Changing a minibinder against an archaeal peptidylprolyl isomerase

Target, an archaeal peptidylprolyl isomerase: MKVKFETNKGDIVLELADDMPITTGNFVNLVEKGTYDGVIFHRVIDGFMIQGGDPTGTGLGDPSIPKIEDEFTNNNKNNRGTIAMANAGPNTGSSQFFINLGNNNYLDSAHPVFGKVVEGMDVVNEIGKVETSVGDKPVEDVVIVKASVL

Starting binder: MLSFEEEMYQRIKRYIIELLYKEKGIELSKEELKKIAEKMSREELVERLKKASLETLKEALNYVKFYIPYAFENIKKVREELEKLVKEKESQ

Modelled complex:
């Protein structure tokens, strides 16, 4: 199953894992509801990751979106180009995610990887290089204009 | 050259220090923030946070709450102190 992010920096296409029904089911449901439409990448750190998926745009998370349990596969690797669940500790993931810009395998025990970029890794890299504030928020918003299941 | 974990911790310190000075109406350059953060221990940072407003504490906590490398020890300790301080100030 594939999801497309149409961003103001270009298109990104994600291929979702087929063995993570809790995580990908939640992500697809949020995409289909339009939850990610108009949502920014609120934290961007070049050489590390780009983080988004908070409908509030603050990084606080949206408490109306239920948390899901952490769903770890035997091959959970935060390699460059993968998408993973952000969280605030065990079993606290909900809508927030990040796309790895490098191999961040020290995250593997704590962040379930649920897909990979199959088109637009150059767009992801471009987002990673935008000017950011001291808090790593892009100075000019980077926006998911539209998220859709392909 | 700093390790990746230390660089992430320095990024968190610079942001929190910016919030602390902004509360006092002081805007610092990136270079000034870098110099202050390099000299400030975690213990000094916590002492300053104890004196900060609830609004500043909440904004700092929001920044670290979903910080991706939350498992890094220094980042975890800062988040735990912020959670404690927010809870204490909300109960007053």
């Amino acid at each position: 199953m594939k999801v497309k992010f149409e961003t103001n920096k270009g298109d990104i296409v994600l291929e979702l894992a087929d063995d993570m029904p809790i995580t990908t089911g939640n992500f697809v449901n949020l995409v289909e509801k339009g939850t990610y439409d108009g949502v920014i990448f609120h934290r961007v750190i070049d050489g590390f990751m780009i983080q988004g998926g908070d409908p509030t745009g603050t990084g606080l998370g949206d408490p109306s979106i239920p948390k899901i349990e952490d769903e770890f596969t035997n091959n959970n690797k935060n390699n460059r180009g993968t998408i993973a669940m952000a969280n605030a500790g065990p079993n606290t993931g909900s809508s927030q995610f990040f796309i790895n810009l490098g191999n961040n395998n020290y995250l593997d025990s704590a962040h379930p990887v649920f897909g990979k970029v199959v088109e637009g890794m150059d767009v992801v890299n471009e987002i990673g290089k935008v000017e950011t504030s001291v808090g790593d928020k892009p100075v000019e918003d980077v926006v998911i204009v539209k998220a859709s299941v392909l | 050259m700093l390790s990746f974990e230390e660089e992430m911790y320095q990024r968190i310190k610079r942001y929190i220090i910016e919030l602390l000075y902004k509360e006092k109406g002081i805007e610092l350059s990136k270079e000034e923030l870098k110099k202050i953060a390099e000299k400030m221990s975690r213990e000094e940072l916590v002492e300053r946070l104890k004196k900060a407003s609830l609004e500043t504490l909440k904004e700092a906590l929001n920044y670290v709450k979903f910080y991706i490398p939350y498992a890094f020890e220094n980042i975890k300790k800062v988040r735990e102190e912020l959670e404690k301080l927010v809870k204490e100030k909300e109960s007053q």

All structures, and all verdicts on whether a change helps, harms or preserves binding, are computed rather than measured.

1. The starting binder is the first parent, the design to beat. Its E18 and K30 touch target V134, with K30 also hydrogen-bonding to the target T132 backbone, while P69 lies against target F48 and L107, and F72 against target Y106. What does E18->I + K30->G + P69->T + F72->P do? The modelled interaction gets much weaker. The variant cannot be placed reliably, so its contacts are unknown. Glycine may loosen helix 2, and proline removes the ring that met target Y106.

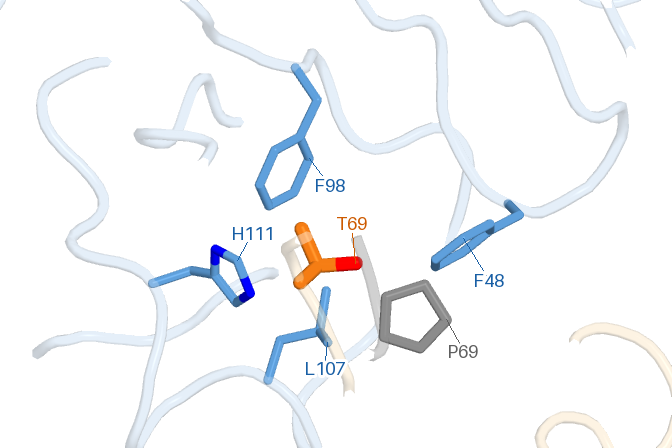
Binder P69->T near target F48, F98, L107 and H111, overlaid on the parent's pose, with the old side chain gray, the new one orange and target residues blue. Each close-up shows one of several predicted models, with close polar atoms joined by dashes; only those that persist from model to model count as bonds in the text.

2. How does F4->V + E18->Q + F66->Y + P69->M fare? Binder F4 touches target F48 and Y106, and E18 and P69 sit as before. F66 nestles among target L60, N87, A88 and Q96, its backbone bonded to target R43 and Q51. The calculation strongly disfavors this variant and finds no dependable pose. Valine may be too short for the aromatic patch, or tyrosine's hydroxyl awkward at 66.

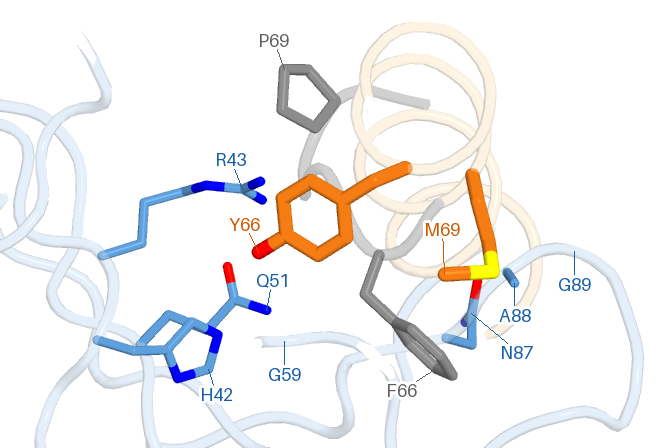
Binder F66->Y + P69->M overlaid on the parent's pose, near target R43, Q51, N87 and A88.

3. Binder E18 and L33 both touch target V134, K65 grazes target L60, N87 and A88, and F72 meets target Y106. What follows from E18->M + L33->I + K65->L + F72->L? A large predicted loss, with the binding geometry left uncertain. All the new side chains are hydrophobic, so adding grease is apparently not enough.

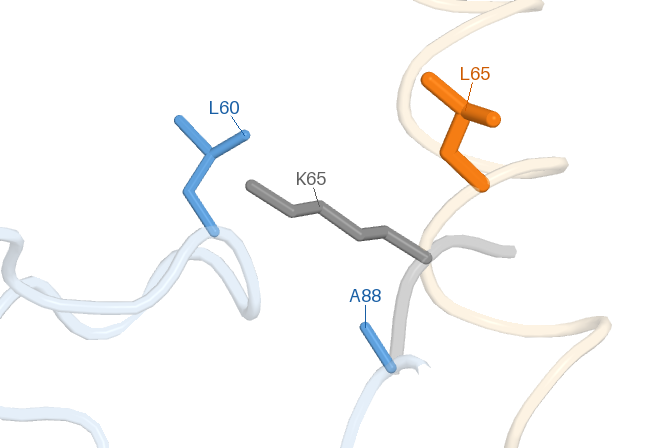
Binder K65->L overlaid on the parent's pose, beside target L60 and A88.

4. In the binder loop after helix 4, Y67 rests on target R43, and Y70 on target N87, G89, A110 and H111. Where does Y67->S + Y70->H leave the design? It comes out ahead in the prediction and becomes the parent. S67 still touches target R43, and H70 hydrogen-bonds to the side chain and backbone of target N87. Binder I68 gains a backbone bond to target R43, as Y63 loses one, and reaches target H111. Smaller polar residues may let the loop seat better, though the credit cannot be divided.

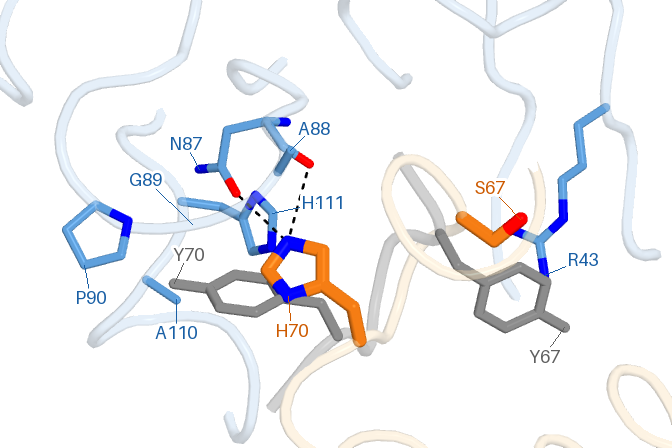
Binder Y67->S + Y70->H with target R43, N87, A88 and H111.

5. What about K30->Y + N62->F + S67->Q + R79->M? Binder K30 and R79 hydrogen-bond to the backbones of target T132 and A88 respectively, N62 touches target L60, and S67 touches target R43. The variant falls far behind in the prediction. Q67 bonds to target R43, but Y30 and M79 lose their backbone partners and F62 only brushes target L60. Losing those polar anchors plausibly outweighs the new bond.

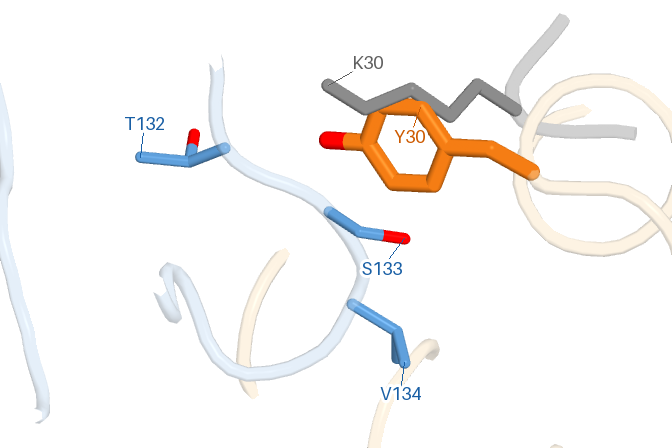
Binder K30->Y beside target T132, S133 and V134.

6. Binder I68 sits among target F48, A86, F98, L107 and H111, its backbone bonded to target R43, and H70 bonds to target N87. How does I68->W + H70->L compare? It is predicted to be tolerated, about level with the parent, which is kept. W68 lies against target R43 and I45 instead, and L70 makes no lasting contact. Binder Y63 gains a bond to target D136, and the F66 backbone switches from target Q51 to R43. This rearrangement may compensate for leaving the pocket.

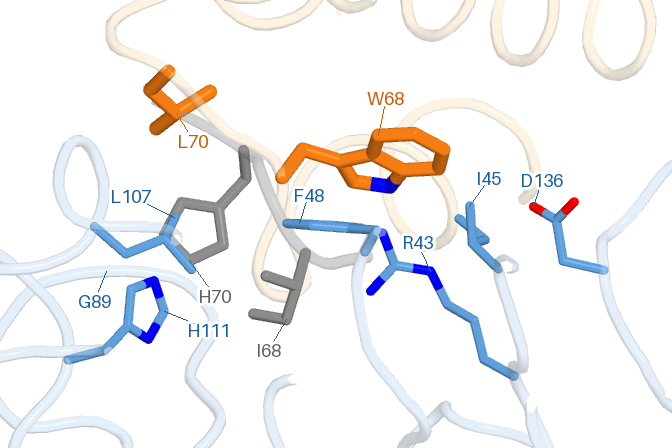
Binder I68->W + H70->L with target R43, I45, F48, L107 and H111.

7. On binder helix 1, R11 touches target I45 and forms a salt bridge with target D136, while R14 skims target V134. What is the effect of R11->L + R14->P? It is predicted to be very damaging, and no trustworthy pose emerges. Leucine cannot pair with aspartate, and proline tends to break helices, so either could be responsible.

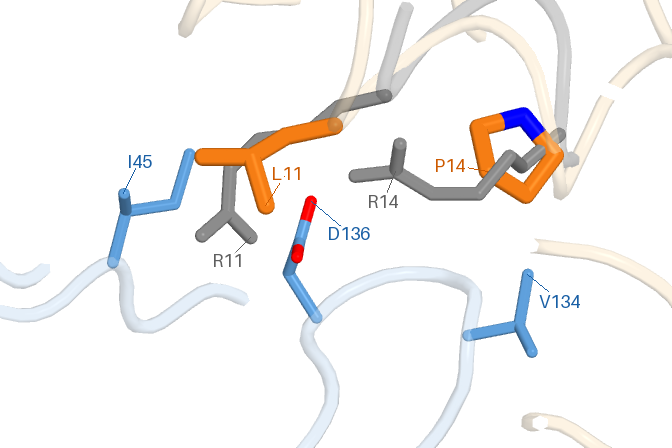
Binder R11->L + R14->P near target I45, V134 and D136.

8. With binder I68 in the pocket around target F98 and R79 bonded to the target A88 backbone, what does I68->Y + R79->K bring? The modelled interaction weakens sharply. Y68 stays in the pocket but loses the backbone bond to target R43, K79 has no stable partner, and binder H70 lets go of the target N87 backbone. A ring held inside the pocket may displace the loop, and lysine may lack arginine's reach.

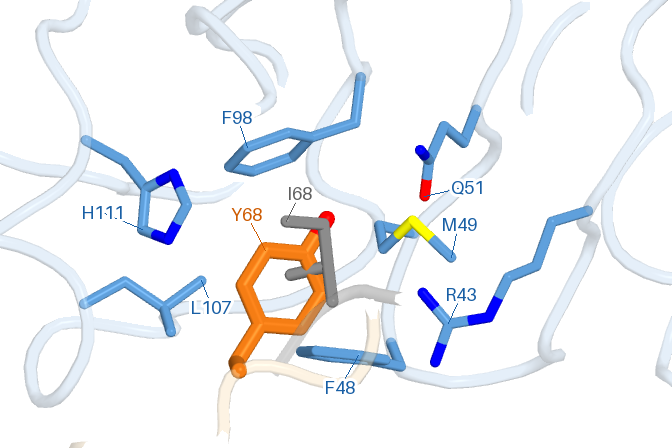
Binder I68->Y among target R43, F48, F98, L107 and H111.

9. What happens with F4->W + E18->L + K65->F + F66->S? Binder F4 touches target F48 and Y106, E18 lightly meets target V134, K65 rests on target A88, and F66 now covers target G59, L60 and A88. The predicted loss is large. W4 extends to target I45 and G47, L18 settles on target V134, and F65 keeps target A88. S66 retains the backbone bond to target Q51 but loses target L60 and A88, suggesting that added bulk elsewhere cannot replace this ring.

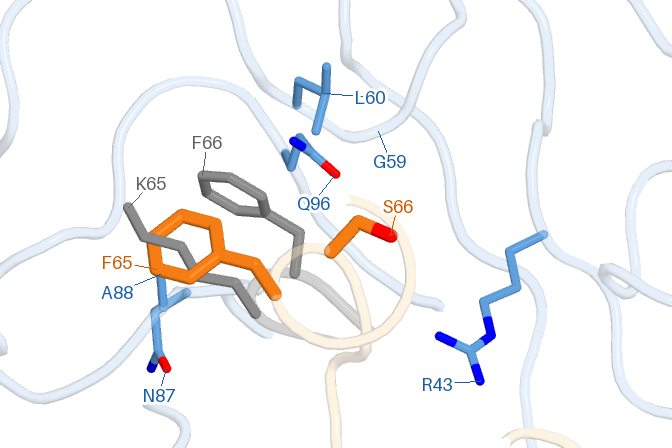
Binder K65->F + F66->S with target G59, L60, N87, A88 and Q96.

10. Binder R14 has only a glancing contact with target V134, whereas I68 occupies the hydrophobic pocket. How does R14->K + I68->S turn out? It is heavily disfavored by the calculation, with no credible placement on the target. The lysine swap is mild, so the likelier cause is serine, which offers little nonpolar surface.

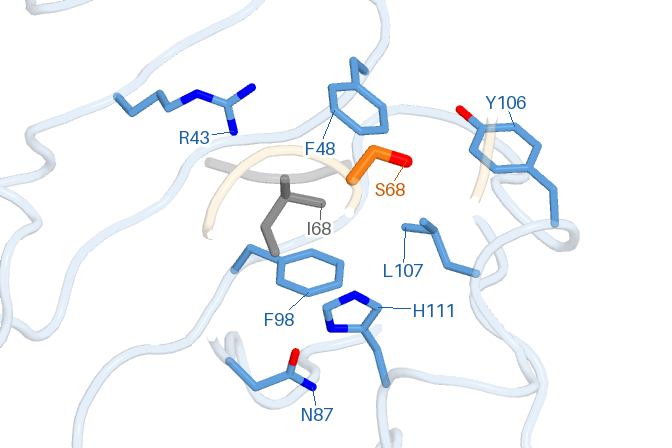
Binder I68->S near target F48, F98, L107 and H111.

11. How does the design respond to R11->E + Y15->A + F66->L + R79->K? Binder R11 pairs with target D136, Y15 lies over target G135, F66 covers target L60, and R79 bonds to target A88. The prediction puts the variant far behind and leaves its pose unresolved. Glutamate could repel target D136, and two aromatic rings disappear at once.

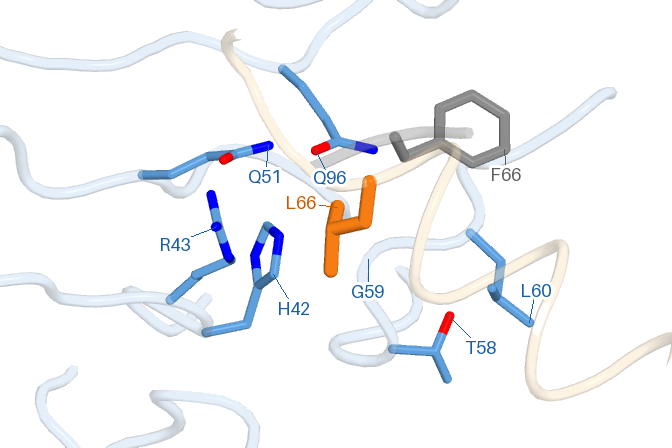
Binder F66->L overlaid on the parent's pose, near target R43, Q51, L60 and Q96.

12. Binder Y15 touches target G135, K65 touches target A88, I68 fills the pocket, and P69 leans on target F48. What comes of Y15->M + K65->M + I68->E + P69->Y? Predicted binding drops steeply. M15 touches target V134 and G135, while M65 disengages. E68 forms a salt bridge with target R43 and Y69 hydrogen-bonds to it, but position 68 no longer reaches target A86, F98, L107 or H111. The new polar links probably fail to repay the lost burial.

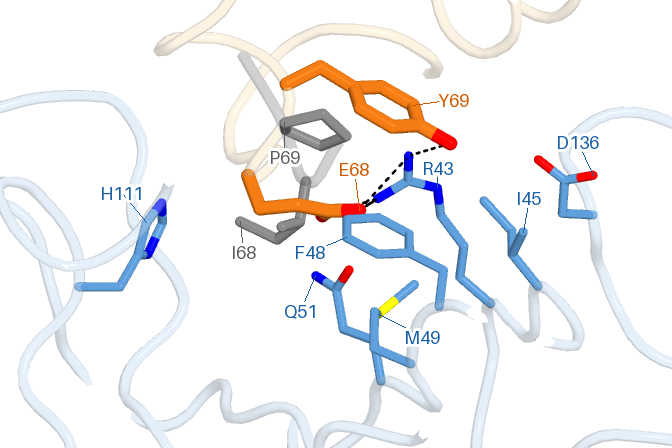
Binder I68->E + P69->Y with target R43, I45, F48 and M49.

13. What does F4->M + M8->I + P69->S + A71->V do? Binder F4, M8 and P69 all touch target F48, with F4 also on target Y106 and M8 on target I45, while A71 has no consistent contact. The modelled interaction gets stronger, and this variant is the new parent. M4 keeps both partners, I8 keeps target F48, S69 is free, and V71 grazes target Y106, L107 and A110. The backbone bond to target R43 passes from binder I68 to S67, and Y63 bonds to target D136. Removing proline may relax the loop, but no change is tested alone.

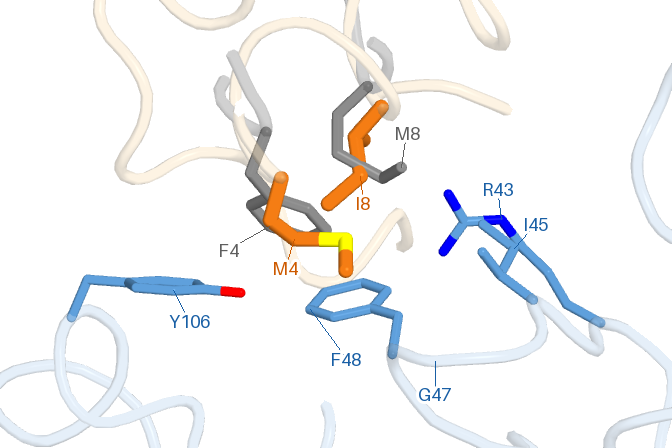
Binder F4->M + M8->I with target I45, G47, F48 and Y106.

14. Binder R11 pairs with target D136, L33 touches target V134, F66 now lies against target N87, A88 and Q96, and the S67 backbone bonds to target R43. How does R11->L + L33->F + F66->Y + S67->T fare? The calculation disfavors it by a wide margin. The salt bridge goes, and F33, E18 and K30 of the binder all lose target V134. Y66 keeps its neighbors but not its backbone bond to target Q51, and T67 bonds to target R43 through its side chain. The binder's grip around target V134 and D136 seems to loosen.

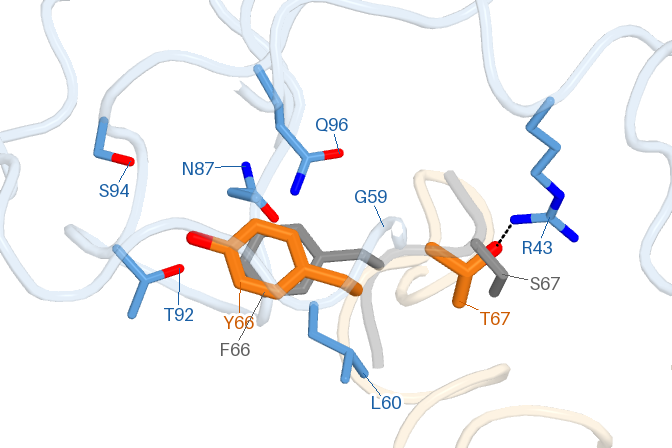
Binder F66->Y + S67->T with target R43, L60, N87 and Q96.

15. And R11->K + I68->P? Binder R11 meets target I45 and D136, and I68 now touches target F48, Q51, A86, F98 and H111. The result is a large predicted loss. K11 preserves the salt bridge and P68 stays in the pocket, yet binder S67 loses its backbone bond to target R43, and H70 its bond to target H111. Proline's rigid ring may distort the loop.

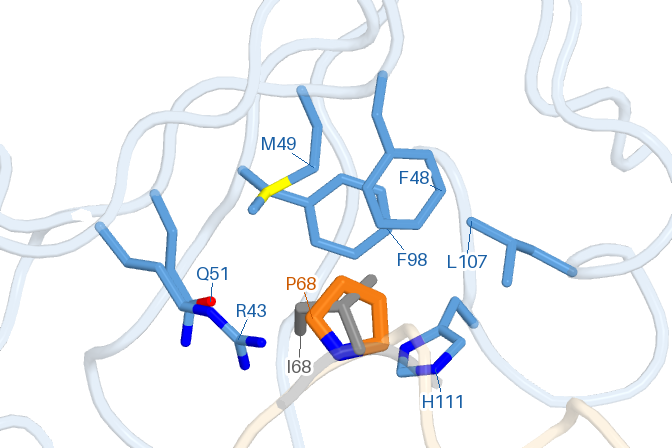
Binder I68->P among target F48, M49, F98, L107 and H111.

16. Binder I8 touches target F48, R14 brushes target V134, the S67 backbone bonds to target R43, and F72 meets target Y106. What is predicted for I8->V + R14->V + S67->A + F72->Y? A much weaker interaction, without a reliable pose. These mostly modest swaps have no contacts to explain the result, although valine is a poor helix former.

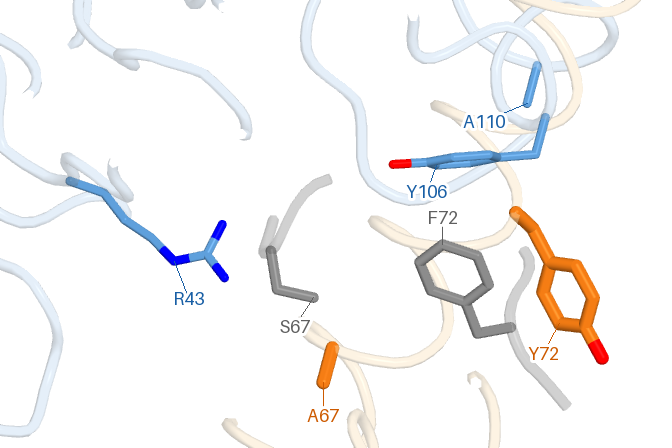
Binder S67->A + F72->Y overlaid on the parent's pose, near target R43, Y106 and A110.

17. Where does M4->F + Y15->F + S67->R + H70->K lead? Binder M4 touches target F48 and Y106, Y15 covers target V134 and G135, S67 bonds to target R43, and H70 bonds to target N87 and H111. The set is predicted to be severely damaging, and its placement is uncertain. Phenylalanine served at position 4 in earlier parents, so suspicion falls more on the new positive charges near target R43.

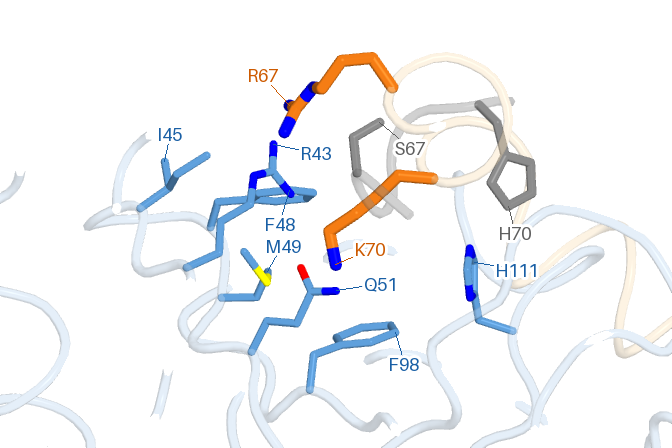
Binder S67->R + H70->K overlaid on the parent's pose, near target R43, F48 and H111.

The best design overall is variant 13, which carries Y67->S + Y70->H and F4->M + M8->I + P69->S + A71->V. It comes out far ahead of the start in the prediction, with a confidently modelled interface.

Final binder: MLSMEEEIYQRIKRYIIELLYKEKGIELSKEELKKIAEKMSREELVERLKKASLETLKEALNYVKFSISHVFENIKKVREELEKLVKEKESQ

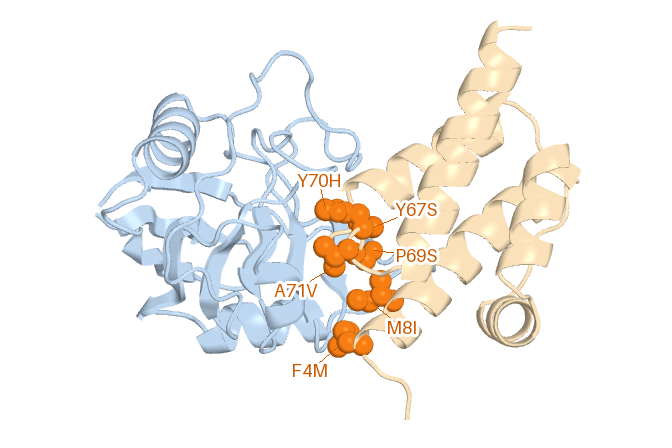
The whole final complex, with the target pale blue, the binder pale orange and side chains that differ from the start as orange spheres.

What does this target want from a binder? Because changes always come in groups, these preferences are inferences. The predictions favor a central loop with phenylalanine at binder position 66, against target N87, A88 and Q96, and isoleucine at 68, in the pocket lined by target F48, F98 and H111. Serine at 67 accompanies a backbone bond to target R43, and histidine at 70 bonds to target N87 and H111. The pair W68 and L70 is a tolerated alternative.

Around the loop, the predictions favor nonpolar binder residues at 4, 8 and 72 for target F48 and Y106, and Y15 and L33 against target V134. Polar anchors complete the interface: binder R11 and Y63 to target D136, K30 to the target T132 backbone, and R79 to the target A88 backbone.

The calculation disfavors variants that replace F66, remove the positive charge at 11, put serine, glutamate, tyrosine or proline at 68, or introduce proline or glycine into a helix. A new hydrogen bond or salt bridge to target R43 is not, by itself, a sign of stronger predicted binding.